User: One aspartate on the target, the ribosomal RNA accumulation protein YceD from Oxalobacteraceae, is cradled by the backbone of a loop in this 78-residue minibinder. What surrounds it?

Target: MNALVIDAFEFCRTNSTREGVTPVAEMERLARDCADKSGAITWRAEGSTSKQGFPQMRLAVAGTVQLTCQRCLTPFAYEIDSATLLMLGESDAHADEIEEIVDDETIDVIVGTRSMNLMDLIEDEALLALPQAPKHETCPDTGLLDSVKSEKKSPFEALRELKKS

Starting binder: RLYEVAEEILEIFEENGNNIKILARFIDRFFERYVLYKRFLERFLKFILKLLKESGASEKVIEEFEEIKEKFLKKIKQ

Folding the sequences together gives this model.
């Protein structure tokens, strides 16, 4: 992972670009939040300078990961497809100044360093792109959920089923 | 992006009966999930506090959140 340590300000000043494909299994923090370690993240980072003269980085991440549904507790495929624009300050105070000048809540400002781990940023972006409460659109285990609800209602549902016989 | 995440967490908080433990759980995970976005945790905590006050949250909820905020700020100073 040492090959992706960059000088963030040089990266932006020189309009550098890096891109790659990283397996989920190599991204410890992302893998921890996934149902399994399958899949990979395709990513691209582009450095530049904003109209206001601030260092900026356009960051894109995409890939399919397996998440655990919070409702039925079984896995489902989730497609990450995120693009964001970041600006870089030299310090927390400088980042705060940039935020005030830009006044755009869709742009996050981070503190850049001369030894920034680009994969930490890529992984952060992938994690931010995950839903906070993952759920199937329609759960395949609706029968299991109905079974659990039936057990909670079993005094009434059992009697009803016997009457139907 | 971070603003959208904060809004999503607050929606979950409200959907779960304004249980302050929900917020504490998400904030605790924030430290472990993110590396370069960590500087925003302090600002995120201040933003949540401001939104709680603007929404008319009780003084008890605000005091509980300030205790949670202080706990995480001490971790940052280490």
């Amino acid at each position: 992972m040492n090959a992706l340590v960059i000088d963030a300000f040089e990266f932006c000043r020189t309009n550098s670009t890096r891109e790659g494909v990283t397996p989920v299994a190599e991204m410890e923090r992302l893998a921890r939040d996934c149902a399994d370690k399958s899949g990979a993240i395709t990513w691209r980072a582009e450095g530049s300078t904003s109209k206001q003269g601030f260092p900026q980085m356009r960051l894109a991440v995409a890939g399919t990961v397996q998440l655990t549904c919070q409702r039925c507790l079984t896995p489902f495929a989730y497609e990450i497809d995120s693009a964001t624009l970041l600006m870089l300050g030299e310090s927390d105070a400088h980042a705060d100044e940039i935020e005030e000048i830009v006044d755009d809540e869709t742009i996050d400002v981070i503190v850049g360093t001369r030894s920034m781990n680009l994969m930490d940023l890529i992984e952060d972006e992938a994690l931010l792109a995950l839903p906070q409460a993952p759920k199937h659109e329609t759960c395949p285990d609706t029968g299991l959920l109905d079974s659990v609800k039936s057990e909670k209602k079993s005094p009434f549902e059992a009697l009803r089923e016997l009457k139907k016989s | 992006r971070l603003y959208e995440v904060a809004e999503e967490i607050l929606e979950i908080f409200e959907e779960n009966g304004n249980n302050i433990k929900i917020l504490a759980r998400f904030i605790d995970r924030f430290f472990e999930r993110y590396v370069l976005y960590k500087r925003f945790l302090e600002r995120f905590l201040k933003f949540i506090l401001k939104l709680l006050k603007e929404s008319g949250a009780s003084e008890k909820v605000i005091e509980e959140f300030e205790e949670i905020k202080e706990k995480f700020l001490k971790k940052i100073k280490q």

Reply: That is Asp124, on a target helix with Asp120, Leu127 and Leu128. The site also takes in the target's acidic Asp92, Asp96 and Glu99, a strand around Ile110 and a loop bearing Gln132. Every structure and outcome here is computed, not measured. Mutated residues are always the binder's, and their contact partners the target's.

User: Arg1 pairs with Glu125, Glu8 hydrogen-bonds to Gln132, and Val35 rests against Arg29 and Asp120. Do arginine 1 to tyrosine, glutamate 8 to tyrosine and valine 35 to histidine push affinity up or down?

Reply: Down, by prediction. No reliable binding arrangement emerges, so the contacts cannot explain why.

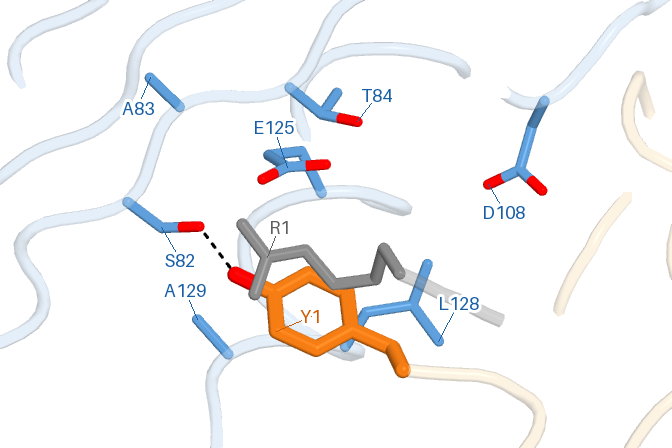
Arginine 1 to tyrosine near target Glu125 and Leu128, with the old side chain gray, the new one orange and target residues blue. Each close-up shows one of several predicted models, with close polar atoms joined by dashes; the text counts only contacts that most of the models share.

User: Val35 also bonds to Asp124 through its backbone. Rate valine 35 to lysine alone as positive, negative or null.

Reply: Null, the prediction suggests. The lysine only grazes Asp124, and a new salt bridge from binder Lys50 to Glu105 may compensate. The starting design remains the current lead.

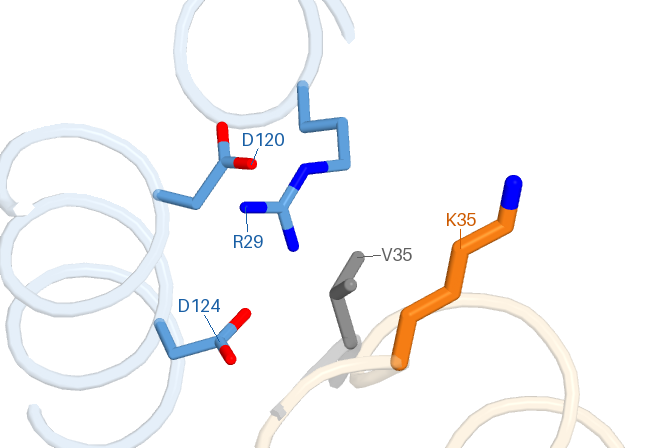
Valine 35 to lysine, with target Arg29, Asp120 and Asp124.

User: Leu2 brushes Asp108 and Leu128, and Ala57 has no stable partner. Do leucine 2 to methionine and alanine 57 to isoleucine, together with valine 35 to lysine, weaken or strengthen binding?

Reply: They strengthen predicted binding greatly, and all are carried forward. Met2 settles against Leu128, and Ile57 stays off the interface. Lys35 now forms a salt bridge with Asp120, despite the target's positive Arg29 nearby. Lysine alone gave no gain, so the credit belongs to the combination.

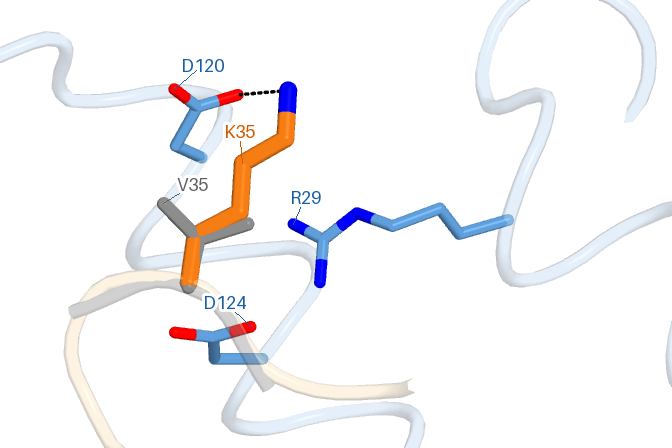
Valine 35 to lysine beside target Arg29, Asp120 and Asp124.

User: Glu7 has no partner, Tyr34 lies on Leu127 and Leu128, Tyr37 bonds to Asp124 and Glu125, and Phe40 covers Asp108 and Ile110. Are glutamate 7 to isoleucine, tyrosine 34 to leucine, tyrosine 37 to glutamine and phenylalanine 40 to serine an upgrade?

Reply: Yes, a predicted upgrade, and this becomes the current lead. Leu34 keeps the tyrosine's contacts, Gln37 turns to bond with the Val111 backbone, Ser40 skims Ile110, and Ile7 has no partner. An amide may suit that strand, though no mutation is isolated.

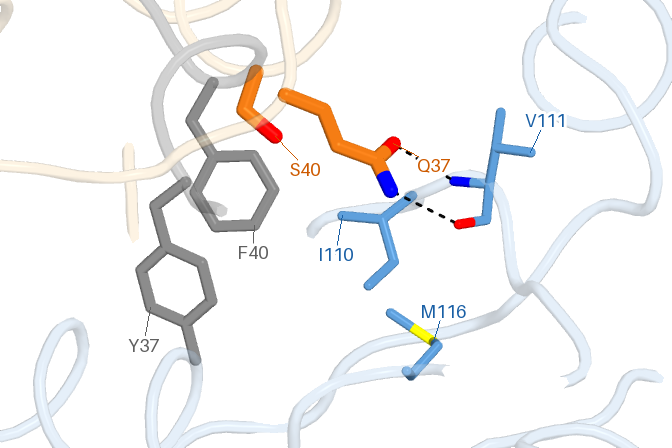
Tyrosine 37 to glutamine and phenylalanine 40 to serine near target Ile110 and Val111, old binder overlaid on the new pose.

User: Leu34 touches Leu127 and Leu128, Lys35 pairs with Asp120, and Arg39 with Asp92, Asp96 and Glu99. If the current lead acquires leucine 34 to tyrosine, lysine 35 to isoleucine and arginine 39 to histidine, where does binding move?

Reply: Sharply downward in the model. Tyr34 makes only glancing contact, Ile35 none, and His39 keeps just Ala95 and a hydrogen bond to Glu99. Losing positive charge against acidic surfaces probably contributes.

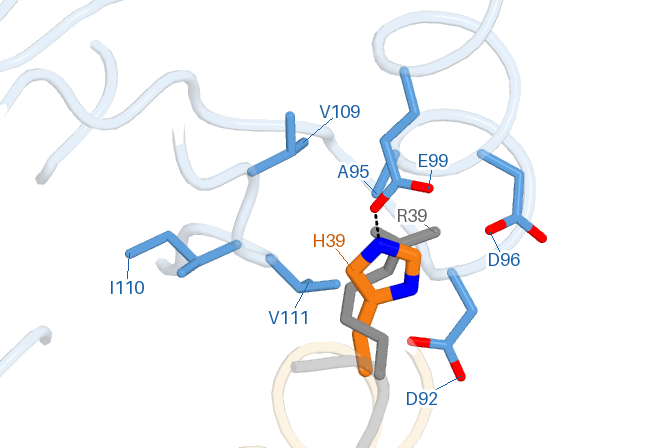
Arginine 39 to histidine, with target Asp92, Ala95, Asp96 and Glu99.

User: Ile12 leans on Gln132 and Ala133. Would isoleucine 12 to leucine bind weaker or stronger?

Reply: Roughly equal binding is expected, so it is not kept. Leucine touches the same residues, suggesting that branching matters little here.

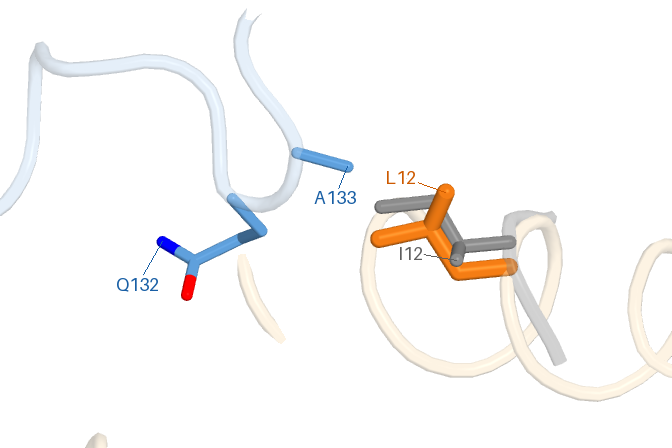
Isoleucine 12 to leucine, with target Gln132 and Ala133.

User: Gln37 holds Val111, Arg39 the acidic cluster, Glu42 nothing, and Phe47 touches Glu105. Do glutamine 37 to leucine, arginine 39 to serine, glutamate 42 to isoleucine and phenylalanine 47 to lysine raise or lower affinity?

Reply: They lower predicted affinity greatly, and the binder shifts. Leu37 moves to Leu121 and Leu128, Ser39 touches only Val111, and Ile42 stays free. Lys47 pairs with Glu99 and Asp108, apparently too little to offset the losses.

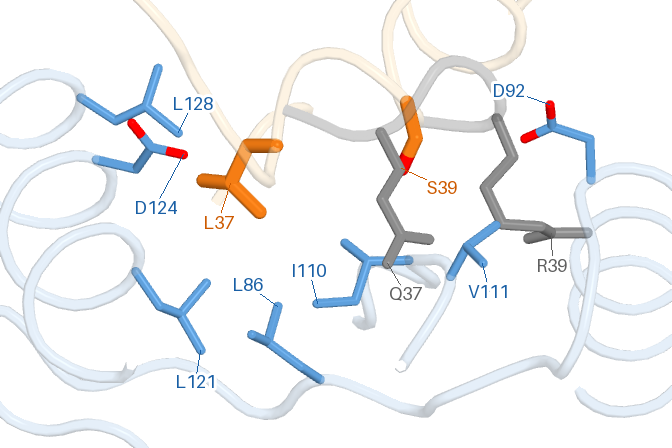
Arginine 39 to serine and glutamine 37 to leucine near target Asp92, Val111 and Leu121, old binder overlaid on the new pose.

User: Arg1 pairs with Glu125, Tyr3 touches Glu105, and Lys35 and Arg39 have their salt bridges. How do you rate arginine 1 to lysine, tyrosine 3 to glutamate, lysine 35 to alanine and arginine 39 to methionine?

Reply: Strongly negative for predicted affinity. The binder shifts, positions 1, 35 and 39 lose their salt bridges, and Glu3 sits near the like-charged Glu105. The charges probably match this acidic site less well.

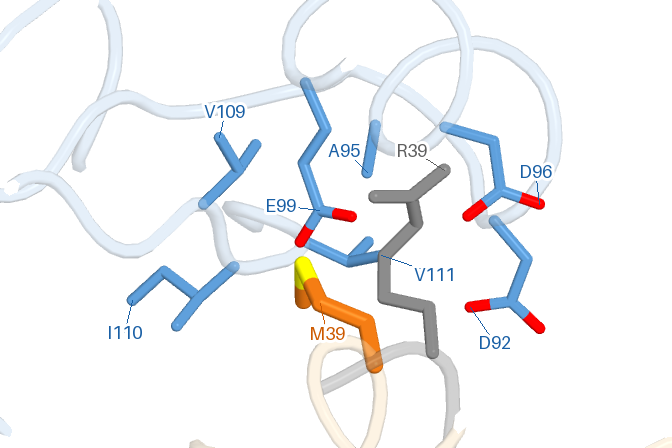
Arginine 39 to methionine, with target Asp92, Ala95, Asp96 and Glu99.

User: Glu8 bonds to Gln132, binder Arg29 and Arg33 both pair with target Asp33, and Lys50 with Glu105. Do glutamate 8 to tyrosine, arginine 29 to lysine, arginine 33 to valine and lysine 50 to arginine weaken or strengthen binding?

Reply: They weaken computed binding greatly. The pose moves, Tyr8 touches Gln132 without the hydrogen bond, and the other new residues lose contact. Even swaps that preserve charge drop their salt bridges, perhaps because of the movement.

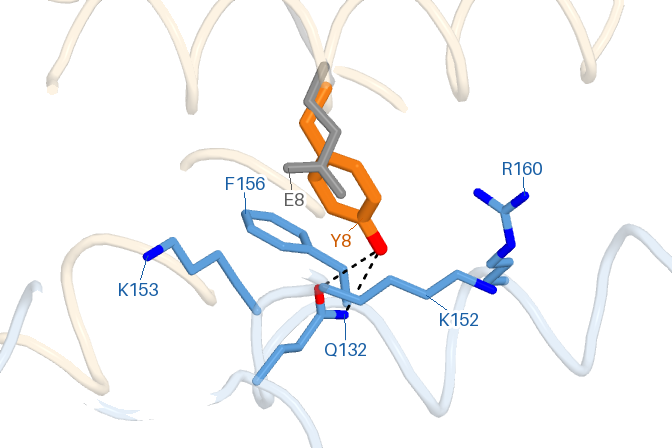
Glutamate 8 to tyrosine near target Gln132 and Arg160, old binder overlaid on the new pose.

User: Arg1 engages Ser82, Asp108, Glu125 and Leu128. Is arginine 1 to serine an upgrade?

Reply: Yes, the prediction improves, and it joins the current lead. Ser1 touches only Thr106, while binder Val5 regains Gln132. The contacts do not readily explain the gain, but the terminal salt bridge appears dispensable.

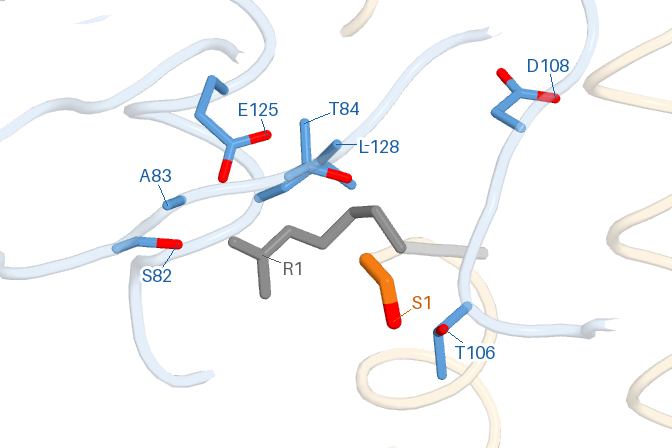
Arginine 1 to serine, with target Ser82, Thr106, Asp108 and Glu125.

User: Met2 grazes Asp108, Phe26 touches Gln132, and Lys35 and Arg39 still pair with acids. With methionine 2 to leucine, phenylalanine 26 to leucine, lysine 35 to valine and arginine 39 to serine, which way would binding go?

Reply: Far downward, the model suggests. Leu2 gains a backbone bond to Asp108, but Leu26 loses contact, Val35 cannot form a salt bridge, and Ser39 bonds only to Asp92. Serine probably lacks the reach and charge for the whole cluster.

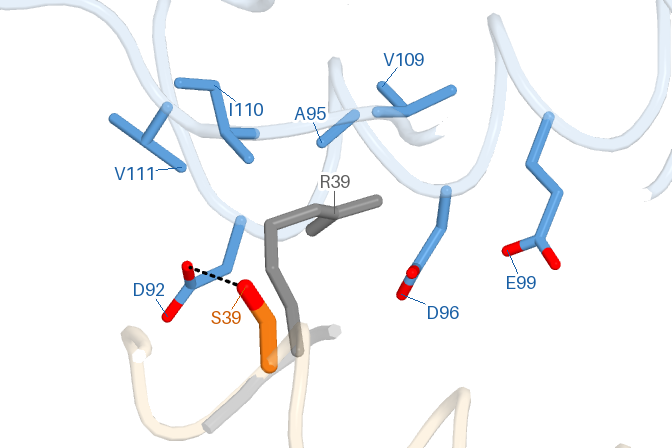
Arginine 39 to serine, with target Asp92, Asp96 and Glu99.

User: Would phenylalanine 26 to histidine alone, at that Gln132 contact, bind weaker or stronger?

Reply: Probably neither, by prediction, and it is set aside. His26 hardly reaches Gln132, so that contact seems to contribute little.

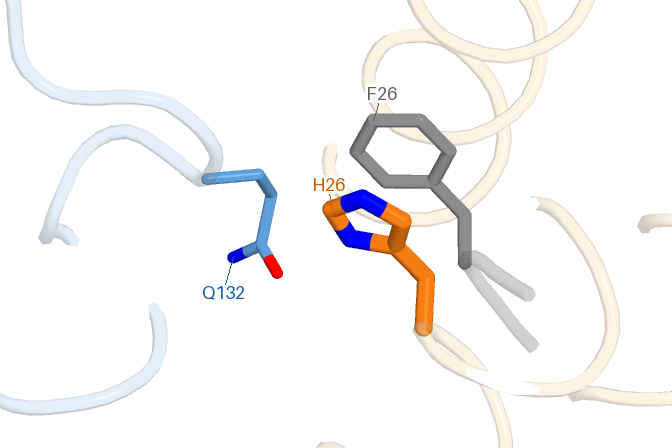
Phenylalanine 26 to histidine beside target Gln132.

User: Met2 grazes Asp108, Arg33 binds target Asp33 and the Leu127 backbone, and Leu36 touches Asp124. Do methionine 2 to phenylalanine, arginine 33 to leucine and leucine 36 to methionine push affinity up or down?

Reply: Down, as computed. Phe2 gains Leu128, but Leu33 gives up the salt bridge and Met36 loosens from Asp124. The added hydrophobic contact may not repay those losses.

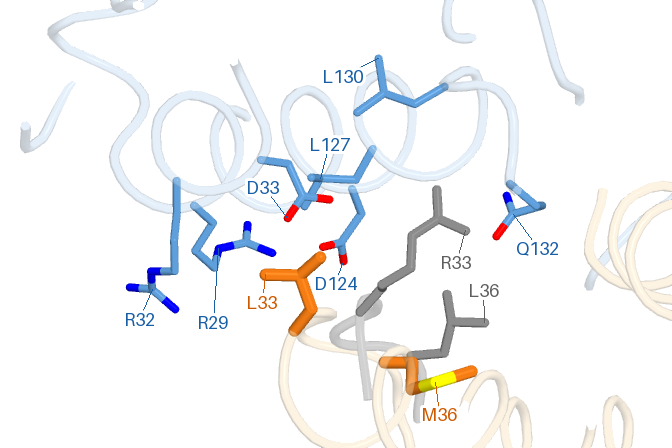
Arginine 33 to leucine and leucine 36 to methionine, with target Asp33, Asp124 and Leu127.

User: Glu8 lies against Pro131 and bonds to the Gln132 backbone. How does glutamate 8 to alanine rate?

Reply: Negative, the prediction says. Ala8 only brushes Arg160, and binder Val5 and Phe26 also leave Gln132. The glutamate likely helps hold this target loop against the binder.

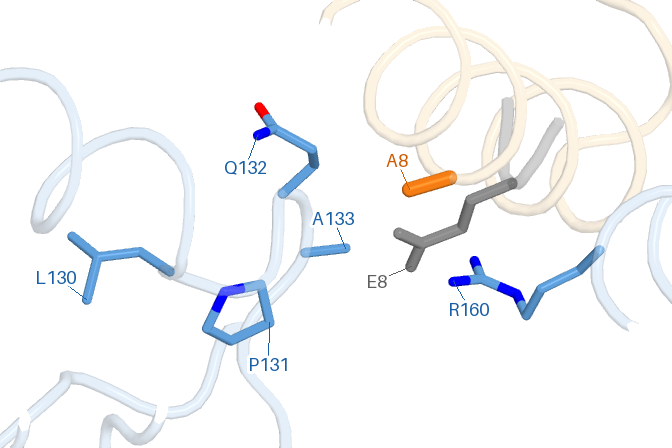
Glutamate 8 to alanine, with target Pro131, Gln132 and Arg160.

User: Besides its salt bridges, Arg39 bonds to the backbones of Asp92 and Val109. Does arginine 39 to methionine alone weaken or strengthen binding?

Reply: It weakens predicted binding greatly. The binder shifts, and Met39 merely grazes Val109. This isolates the position: a long side chain seems insufficient without arginine's charge and hydrogen-bond donors.

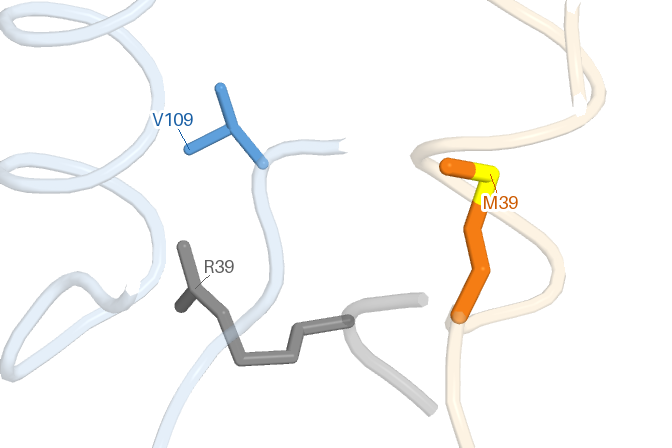
Arginine 39 to methionine near target Val109, old binder overlaid on the new pose.

User: Glu15 has no lasting partner. Is glutamate 15 to aspartate an upgrade?

Reply: No, the prediction is a sideways move, and the current lead stands. Asp15 has no partner either, so shortening it probably goes unnoticed.

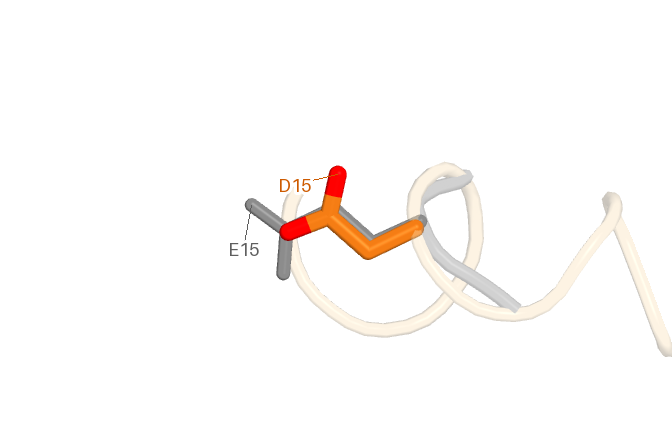
Glutamate 15 to aspartate, old binder overlaid on the new pose, with no target residue close enough to draw.

User: Ser1 touches Thr106, Glu8 and Phe26 meet Gln132, and Lys35 pairs with Asp120. Given serine 1 to aspartate, glutamate 8 to aspartate, phenylalanine 26 to valine and lysine 35 to threonine, where would binding move?

Reply: Downward, in the model. Asp1 makes a backbone bond to Leu128, and Asp8 keeps Gln132 and gains Arg160 but leaves Pro131. Val26 loses contact, and Thr35 bonds to Asp124 without reaching Asp120. Extra negative charge may be unwelcome here, though no cause is isolated.

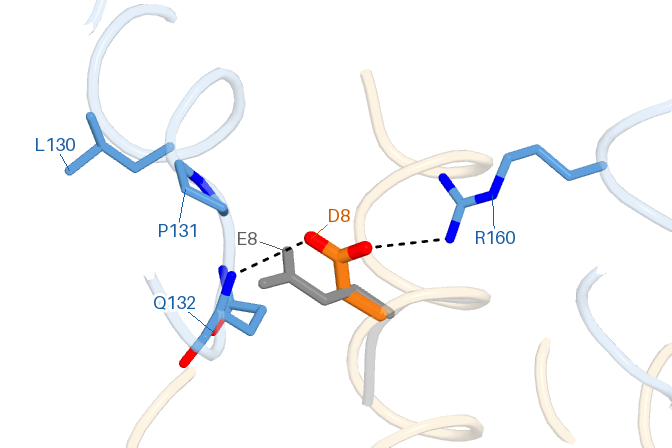
Glutamate 8 to aspartate, with target Pro131, Gln132 and Arg160.

User: Val5, Phe30 and Leu34 gather around Leu128, and Lys50 pairs with Glu105. Would valine 5 to methionine, phenylalanine 30 to glutamine, leucine 34 to lysine and lysine 50 to aspartate bind weaker or stronger?

Reply: Much weaker binding is expected. Met5 keeps Leu128, Gln30 leaves it to bond with Gln132, Lys34 lies against the target's leucines, and Asp50 loses Glu105. Polar groups at a hydrophobic patch and the reversed charge are both plausible causes.

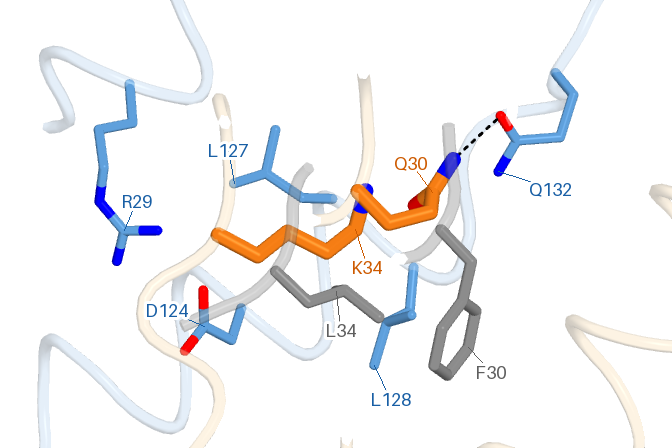
Leucine 34 to lysine and phenylalanine 30 to glutamine, with target Leu127, Leu128 and Gln132.

User: Which design comes out best, and what does this target want?

Reply: The design from round 10, which keeps the mutations of rounds 3 and 4, has a confidently modelled interface and is predicted to bind far better than the start.

Final binder: SMYEVAIEILEIFEENGNNIKILARFIDRFFERLKLQKRSLERFLKFILKLLKESGISEKVIEEFEEIKEKFLKKIKQ

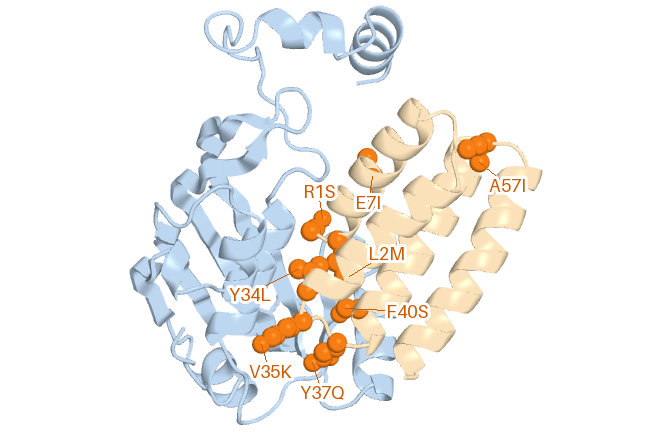
The whole final complex, target pale blue and binder pale orange, with side chains that differ from the start as orange spheres.

Reply: Above all, the predictions favor arginine at binder position 39, facing target Asp92, Asp96 and Glu99; every round replacing it fares far worse. Single mutations also support glutamate at 8, against the Gln132 loop, and serine over arginine at 1. Binder positions 12, 15 and 26 tolerate the conservative swaps tried.

Less certainly, since the evidence comes from combined mutations, they favor binder Lys35 by target Asp120 and Asp124, arginines at 29 and 33 by target Asp33, and Lys50 by target Glu105. Hydrophobic side chains at binder 5, 30 and 34 suit the target's Leu128 patch, and glutamine at 37 suits its Val111 backbone. Avoid stripping positive charge from these contacts, placing acids near target Glu105, or putting polar groups against the target's leucines.